# Mutating a minibinder against an Aha1-like domain

The target is Activator of Hsp90 ATPase homologue 1/2-like C-terminal domain-containing protein.

Target sequence: MKTKTIRQSATFKAVPHDVYEALMDSKKHGQFTGGEADISREVGGRFTAYDGYIEGVNLELVPDNKIVQSWRGSDWPEGHYSRATFSLEKTPSGTRLTFTQTGVPEEFYADISRGWRDYYWGPMKEVLQK

Starting binder: QIIYSARLSLLGATAARILARQASQADPGERPRYVRKLRRVLESGTGSPRWYARSDGDRLTVLSEEEVQ

Predicted structure:
């Protein structure tokens, strides 16, 4: 199967801790996406998000700095996971998030890429910059 | 009453269901924002199966073909 890499960035007028918590706290994640999330805080722990469309495992967690997860949508080929990396850098005005997701099935790339912007970064900016 | 149908991917359908729920639960001042986002998802859809938006008073739901039967 052919895969593609998503590379995006977004800025937030919030400290890295607030961005990290929005992504890792089940309630905060659910509030900004509007979909239910159940997220383990442990390396090796499982997560689901976006009303169950998304699931995976936390592969690496560096508080307030980095999240690495195996990640798939429920309509992807059975057993296939991408690897999503959220990197947070403190800036004078807040946080820069750099996002890389490798192993995204080519046929889902456009939808997933747009979904990060429309359902994640946009809503996150609304909640965190308020 | 079915007020719209669209072909959506599972991701698109999930987003539409979430937005419909948000619109149904929103205060009157915020409801139009969620309805506009929902309409954009429905209008830009390119998925496989058809999905249906149903309106029952203030309640909006997005249903699969199986669920509307």
């Amino acid at each position: 199967m052919k895969t593609k890499t998503i590379r995006q960035s977004a800025t937030f007028k919030a400290v890295p801790h607030d961005v990290y918590e929005a992504l890792m706290d089940s309630k905060k994640h659910g509030q900004f996406t509007g979909g239910e999330a159940d997220i383990s805080r442990e390396v090796g722990g499982r997560f689901t998000a976006y009303d169950g469309y998304i699931e995976g495992v936390n592969l690496e967690l560096v508080p307030d700095n980095k999240i690495v997860q195996s990640w798939r949508g429920s309509d992807w080929p059975e057993g296939h996971y991408s690897r999503a990396t959220f990197s947070l850098e403190k800036t004078p005005s807040g946080t820069r998030l750099t996002f890389t997701q490798t192993g995204v099935p080519e046929e889902f790339y456009a939808d997933i890429s747009r979904g990060w912007r429309d359902y994640y970064w946009g809503p996150m900016k609304e909640v965190l910059q308020k | 009453q079915i007020i719209y149908s669209a072909r959506l991917s599972l991701l698109g359908a999930t987003a539409a269901r979430i937005l419909a729920r948000q619109a149904s639960q929103a205060d009157p001042g915020e409801r139009p924002r969620y309805v506009r986002k929902l309409r954009r998802v429905l209008e830009s859809g390119t998925g496989s199966p058809r999905w249906y938006a149903r309106s029952d008073g203030d309640r909006l739901t997005v249903l699969s073909e199986e669920e509307v039967q």

All structures and binding outcomes here are computed predictions, and none comes from an experiment.

## Round 1: Leu11Trp + Ile18Ser

What does Leu11Trp + Ile18Ser do in the binder's first helix?

Predicted binding is weaker, so the starting design remains the baseline. Trp11 reaches further, to target Trp71, Trp116 and Tyr120. Ser18 hydrogen-bonds to target Asp51 but gives up isoleucine's packing against target Gly35 and Tyr50. Either that loss or tryptophan's bulk could be responsible.

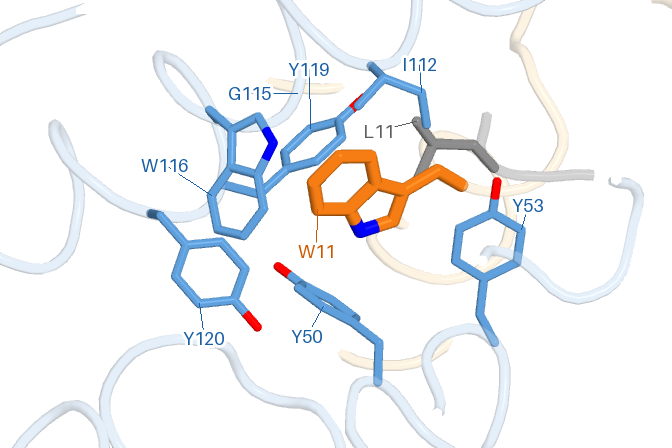
Leu11Trp (old side chain gray, new orange) among target Tyr50, Tyr53, Trp116 and Tyr119 (blue). Here and below, any dashes link polar atoms that lie close in one sampled model; the description keeps to bonds found in a majority of the models.

## Round 2: Ser9Thr + Ala15Leu

How does Ser9Thr + Ala15Leu, in a loop and the first helix, fare?

The pair is predicted to be deleterious and is dropped. Thr9 only grazes the target, as serine did. Leu15 keeps alanine's partners, target Tyr50 and Tyr119, but binder Leu11 loses both, suggesting that a larger residue at 15 displaces its neighbor.

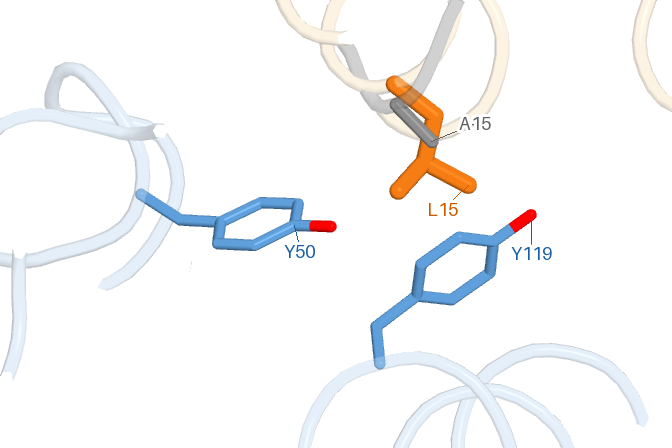
Ala15Leu beside target Tyr50 and Tyr119.

## Round 3: Ser44Arg + Thr61Ser

What follows from Ser44Arg + Thr61Ser?

The design is more likely to bind, by the model, and becomes the baseline. Neither original residue contacts the target steadily. Arg44, in the second helix, now forms a salt bridge with target Asp118, despite the like charge of target Arg114 nearby. Ser61, on a strand, stays out of contact. Neither mutation is tested alone.

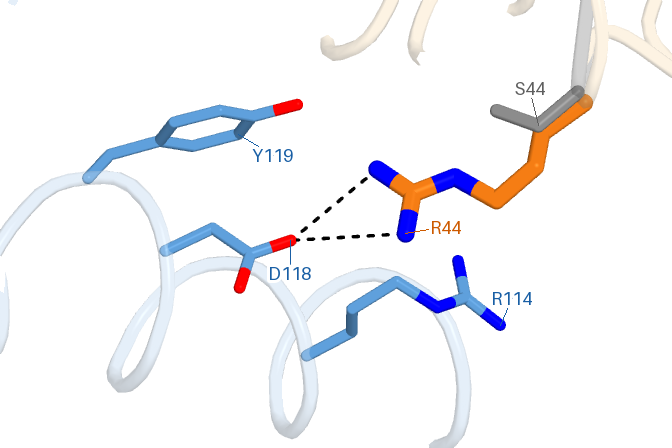
Ser44Arg near target Arg114, Asp118 and Tyr119.

## Round 4: Tyr4Glu + Arg44Asp

Does adding negative charge through Tyr4Glu + Arg44Asp matter?

It is predicted to be neutral, and the baseline stands. Strand position 4 makes no steady contact either way, while Asp44 loses the bridge to target Asp118. This casts doubt on that bridge as the source of the previous gain.

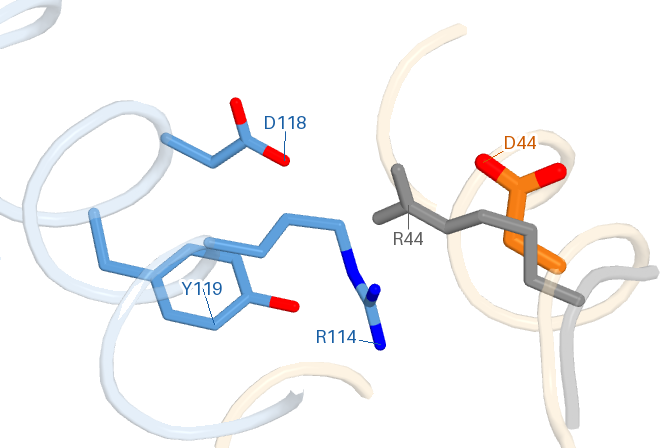
Arg44Asp near target Arg114, Asp118 and Tyr119.

## Round 5: Ala15Glu + Arg33Ser

What is the effect of Ala15Glu + Arg33Ser?

The result is a predicted loss, and neither is kept. Glu15 pairs with target Arg114 and hydrogen-bonds to target Tyr119. However, the binder's second helix loses its salt bridges from positions 33 and 37 to target Glu126, and from 44 to target Asp118. The new polar contacts apparently do not compensate.

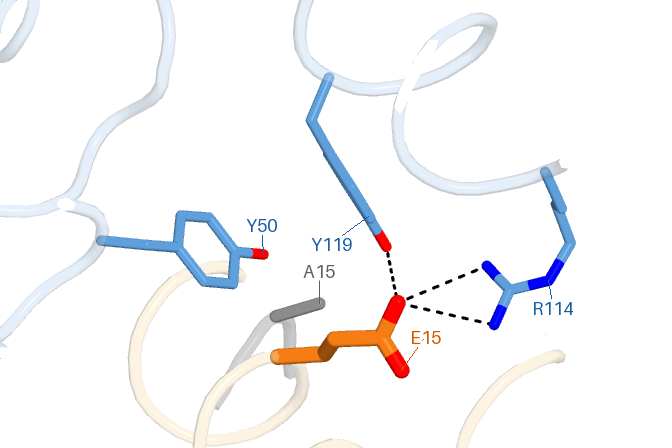
Ala15Glu with target Tyr50, Arg114 and Tyr119.

## Round 6: Ala15Tyr + Arg21Asp

How does the first helix take Ala15Tyr + Arg21Asp?

Predicted binding is far weaker, so the baseline holds. The variant cannot be placed reliably on the target. Binder Arg21 had a salt bridge to target Asp51 and a hydrogen bond to the backbone of target Gly34. Aspartate might repel that acid, and tyrosine might crowd alanine's site.

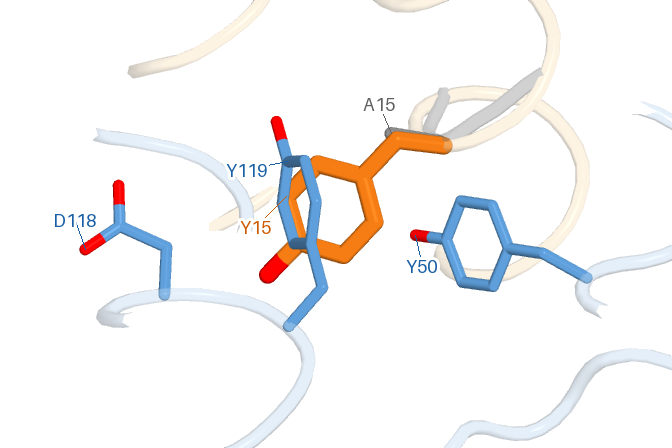
Ala15Tyr, laid onto the baseline's pose, with target Tyr50, Asp118 and Tyr119.

## Round 7: Leu11Tyr + Thr14Phe

What do the aromatic rings of Leu11Tyr + Thr14Phe bring?

They are predicted to be harmless but no better, and are not adopted. Tyr11 retains leucine's partners and adds target Gly115. Phe14 extends threonine's contact with target Tyr50 to target Asp51 and Tyr53. Both sites seem to have room for a ring.

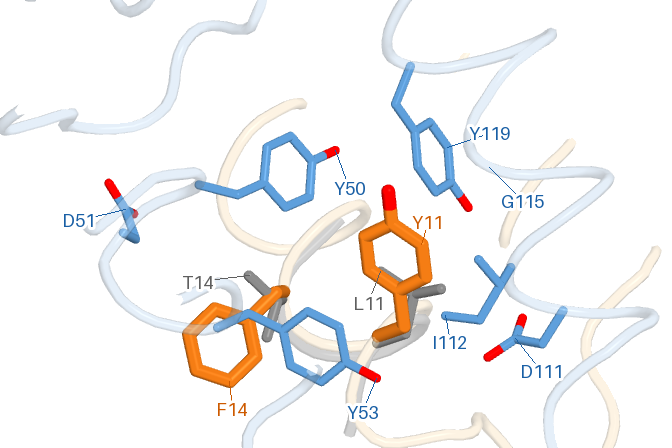
Leu11Tyr + Thr14Phe among target Tyr50, Asp51, Tyr53, Ile112 and Tyr119.

## Round 8: Thr14Trp + Arg21His

Where does Thr14Trp + Arg21His lead?

It leads to a large predicted loss and is discarded. With no dependable pose, the cause is uncertain. Histidine, shorter and mostly uncharged, probably cannot replace arginine opposite target Asp51, and tryptophan may be too bulky beside target Tyr50.

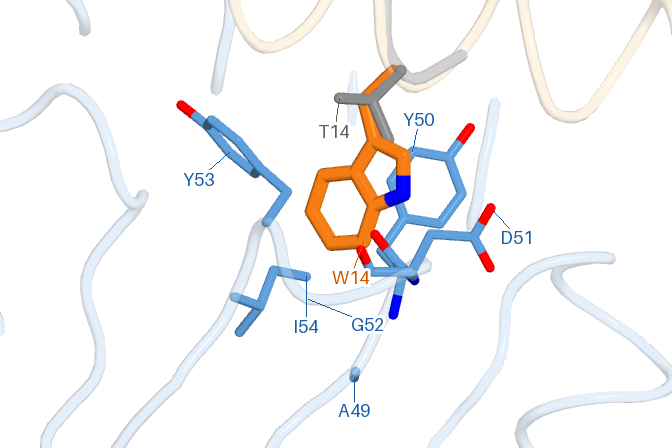
Thr14Trp, laid onto the baseline's pose, with target Tyr50, Asp51 and Tyr53.

## Round 9: Thr14Tyr + Arg21Ser

What about Thr14Tyr + Arg21Ser at the same positions?

The model finds this design far less likely to bind, and it is set aside. Again no trustworthy pose emerges. Since position 14 accepted a ring in round 7, suspicion falls on removing binder Arg21.

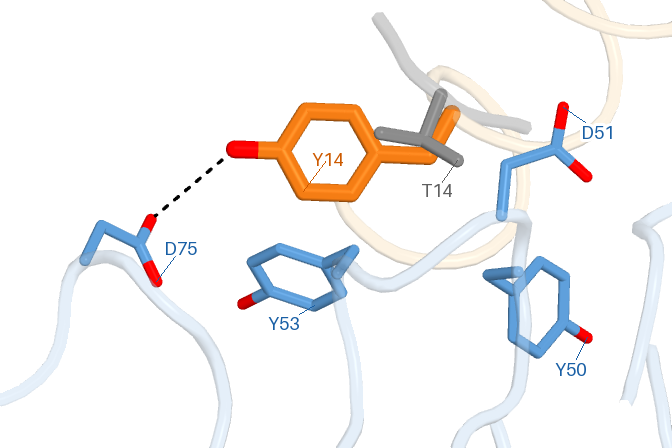
Thr14Tyr with target Tyr50, Asp51, Tyr53 and Asp75.

## Round 10: Ala15Phe + Lys37Asn

How does Ala15Phe + Lys37Asn compare with the baseline?

It is predicted to be very harmful and is dropped. Phe15 still lies against target Tyr50 and Tyr119, but binder Leu11 loses target Tyr50 and Ile112, echoing round 2. Asn37 gives up lysine's bridge to target Glu126, and binder Arg44 loses its bridge too. Crowding and lost charge pairing may both contribute.

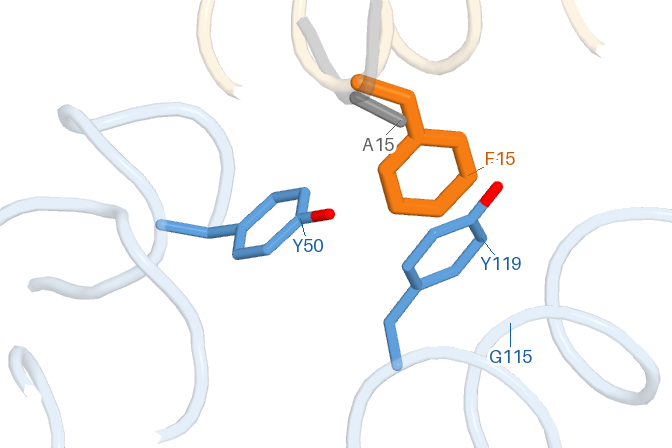
Ala15Phe beside target Tyr50, Gly115 and Tyr119.

## Round 11: Leu11Gly + Ala15Met

What happens when Leu11Gly + Ala15Met shifts bulk along the helix?

Predicted binding is much weaker, leaving the baseline unchanged. Gly11 makes a backbone hydrogen bond to target Asp75, but all of leucine's packing disappears, and Met15 reaches only alanine's partners. Binder Lys37 and Arg44 also lose their bridges. Glycine probably leaves a hydrophobic patch uncovered and may loosen the helix.

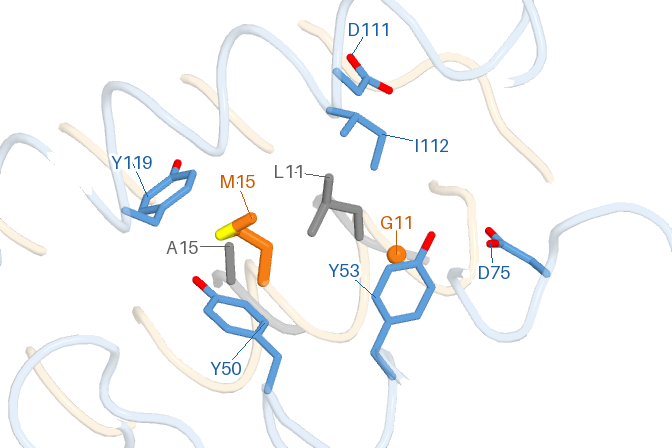
Leu11Gly + Ala15Met with target Tyr50, Tyr53, Asp75, Ile112 and Tyr119.

## Round 12: Tyr4Ala + Gly12Gln

Does Tyr4Ala + Gly12Gln change the prediction?

Yes, it is predicted to be beneficial, and both mutations join the baseline. Position 4 remains out of contact. Gln12 hydrogen-bonds to target Asp111, where glycine had no steady partner, and binder Ser9 now does likewise. Replacing glycine may also steady the first helix, though neither mutation is isolated.

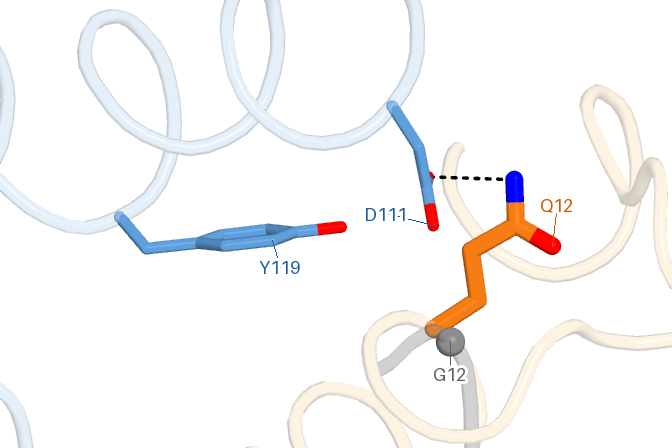
Gly12Gln near target Asp111 and Tyr119.

## Round 13: Thr14Tyr + Gln22Ser

What comes of Thr14Tyr + Gln22Ser?

Predicted binding is about the same, so the baseline stays. Tyr14 adds contacts with target Asp51 and Tyr53, while binder position 22 only brushes target Gly34 before and after. Tolerance of Tyr14 here further implicates Arg21Ser in round 9.

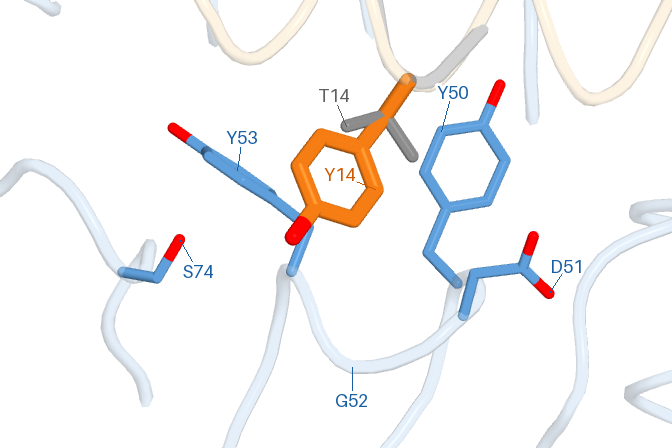
Thr14Tyr with target Tyr50, Asp51, Tyr53 and Ser74.

## Round 14: Ser5Ala + Pro49Asp

How does Ser5Ala + Pro49Asp, in a strand and a loop, turn out?

It gives a predicted gain and becomes the baseline. Neither position touches the target steadily before or after, so the contacts do not explain the result.

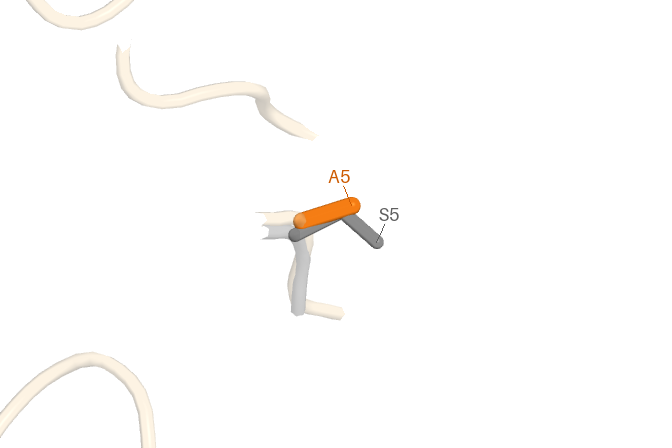
Ser5Ala, with no target residue close enough to draw.

## Round 15: Ala5Ser + Gln12Glu

What does Ala5Ser + Gln12Glu do?

The pair is predicted to be neutral and is not kept. Gln12 by now only grazes target Asp111 and Tyr119. Glu12 bridges to target Arg114 but sits near the negative target Asp111, so attraction and repulsion may cancel. The restored Ser5 makes no steady contact.

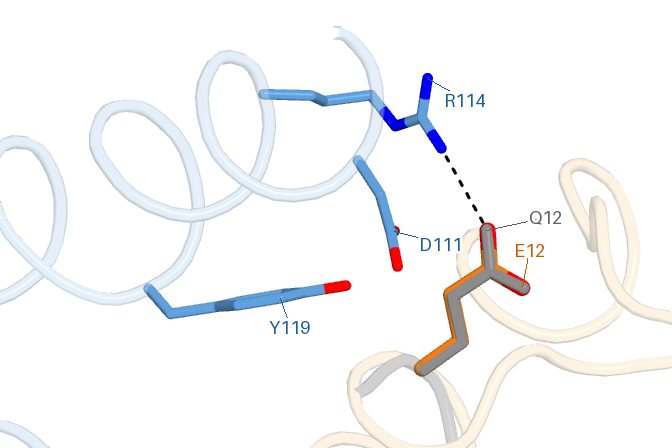
Gln12Glu near target Asp111, Arg114 and Tyr119.

## Round 16: Leu11Trp + Ile18Pro

How does the design respond to Leu11Trp + Ile18Pro?

It suffers a large predicted loss, and the baseline is retained. Trp11 again reaches target Trp71 and Tyr120, but Pro18 keeps only target Gly34, and binder Arg21 loses its bridge to target Asp51. Proline, which cannot donate a backbone hydrogen bond, plausibly distorts the helix.

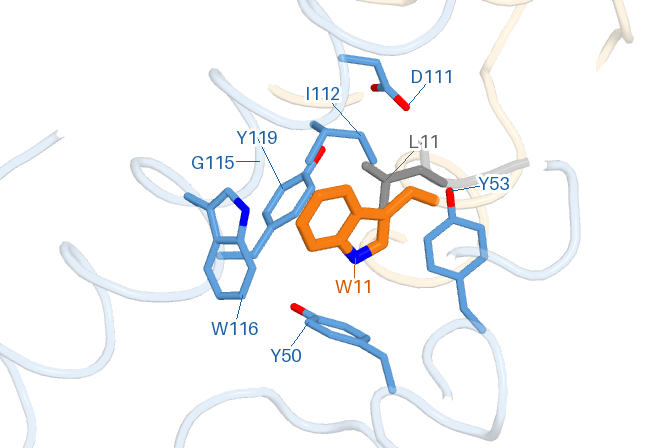
Leu11Trp among target Tyr50, Tyr53, Ile112, Trp116 and Tyr119.

## Tyr4Ala + Ser5Ala + Gly12Gln + Ser44Arg + Pro49Asp + Thr61Ser

The best design carries the mutations of rounds 3, 12 and 14. By the model, it is far more likely to bind than the start, and its interface is confidently predicted.

Final binder: QIIAAARLSLLQATAARILARQASQADPGERPRYVRKLRRVLERGTGSDRWYARSDGDRLSVLSEEEVQ

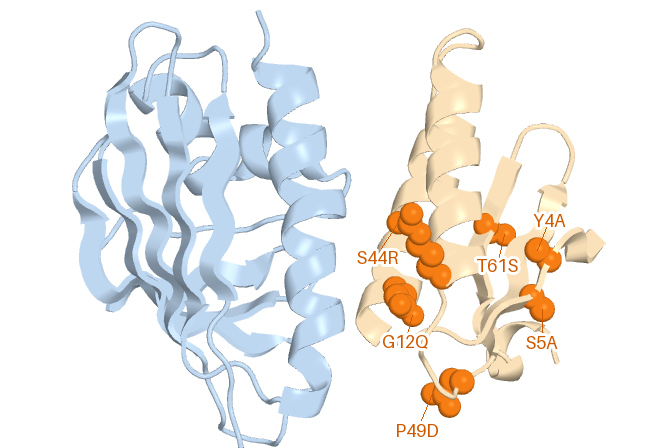
The final complex, with the target pale blue, the binder pale orange and the mutated side chains as orange spheres.

The predictions favor a first helix that covers the target's Tyr50, Tyr53, Ile112 and Tyr119. That means a substantial hydrophobic side chain such as leucine at binder position 11, a small alanine at 15 and isoleucine at 18, with Leu10 alongside. Position 14 accepts threonine, phenylalanine or tyrosine.

Around this core, they favor binder Arg21 opposite target Asp51, binder Arg33 and Lys37 opposite target Glu126, and binder Ser9 hydrogen-bonded to target Asp111. Binder Gln12 and Arg44 arrive with predicted gains, but neither holds a steady contact in the final complex.

The changes to avoid, as inferred from paired mutations, are enlarging binder Ala15, replacing Arg21, removing the charge at 33 or 37, and placing glycine at 11 or serine or proline at 18.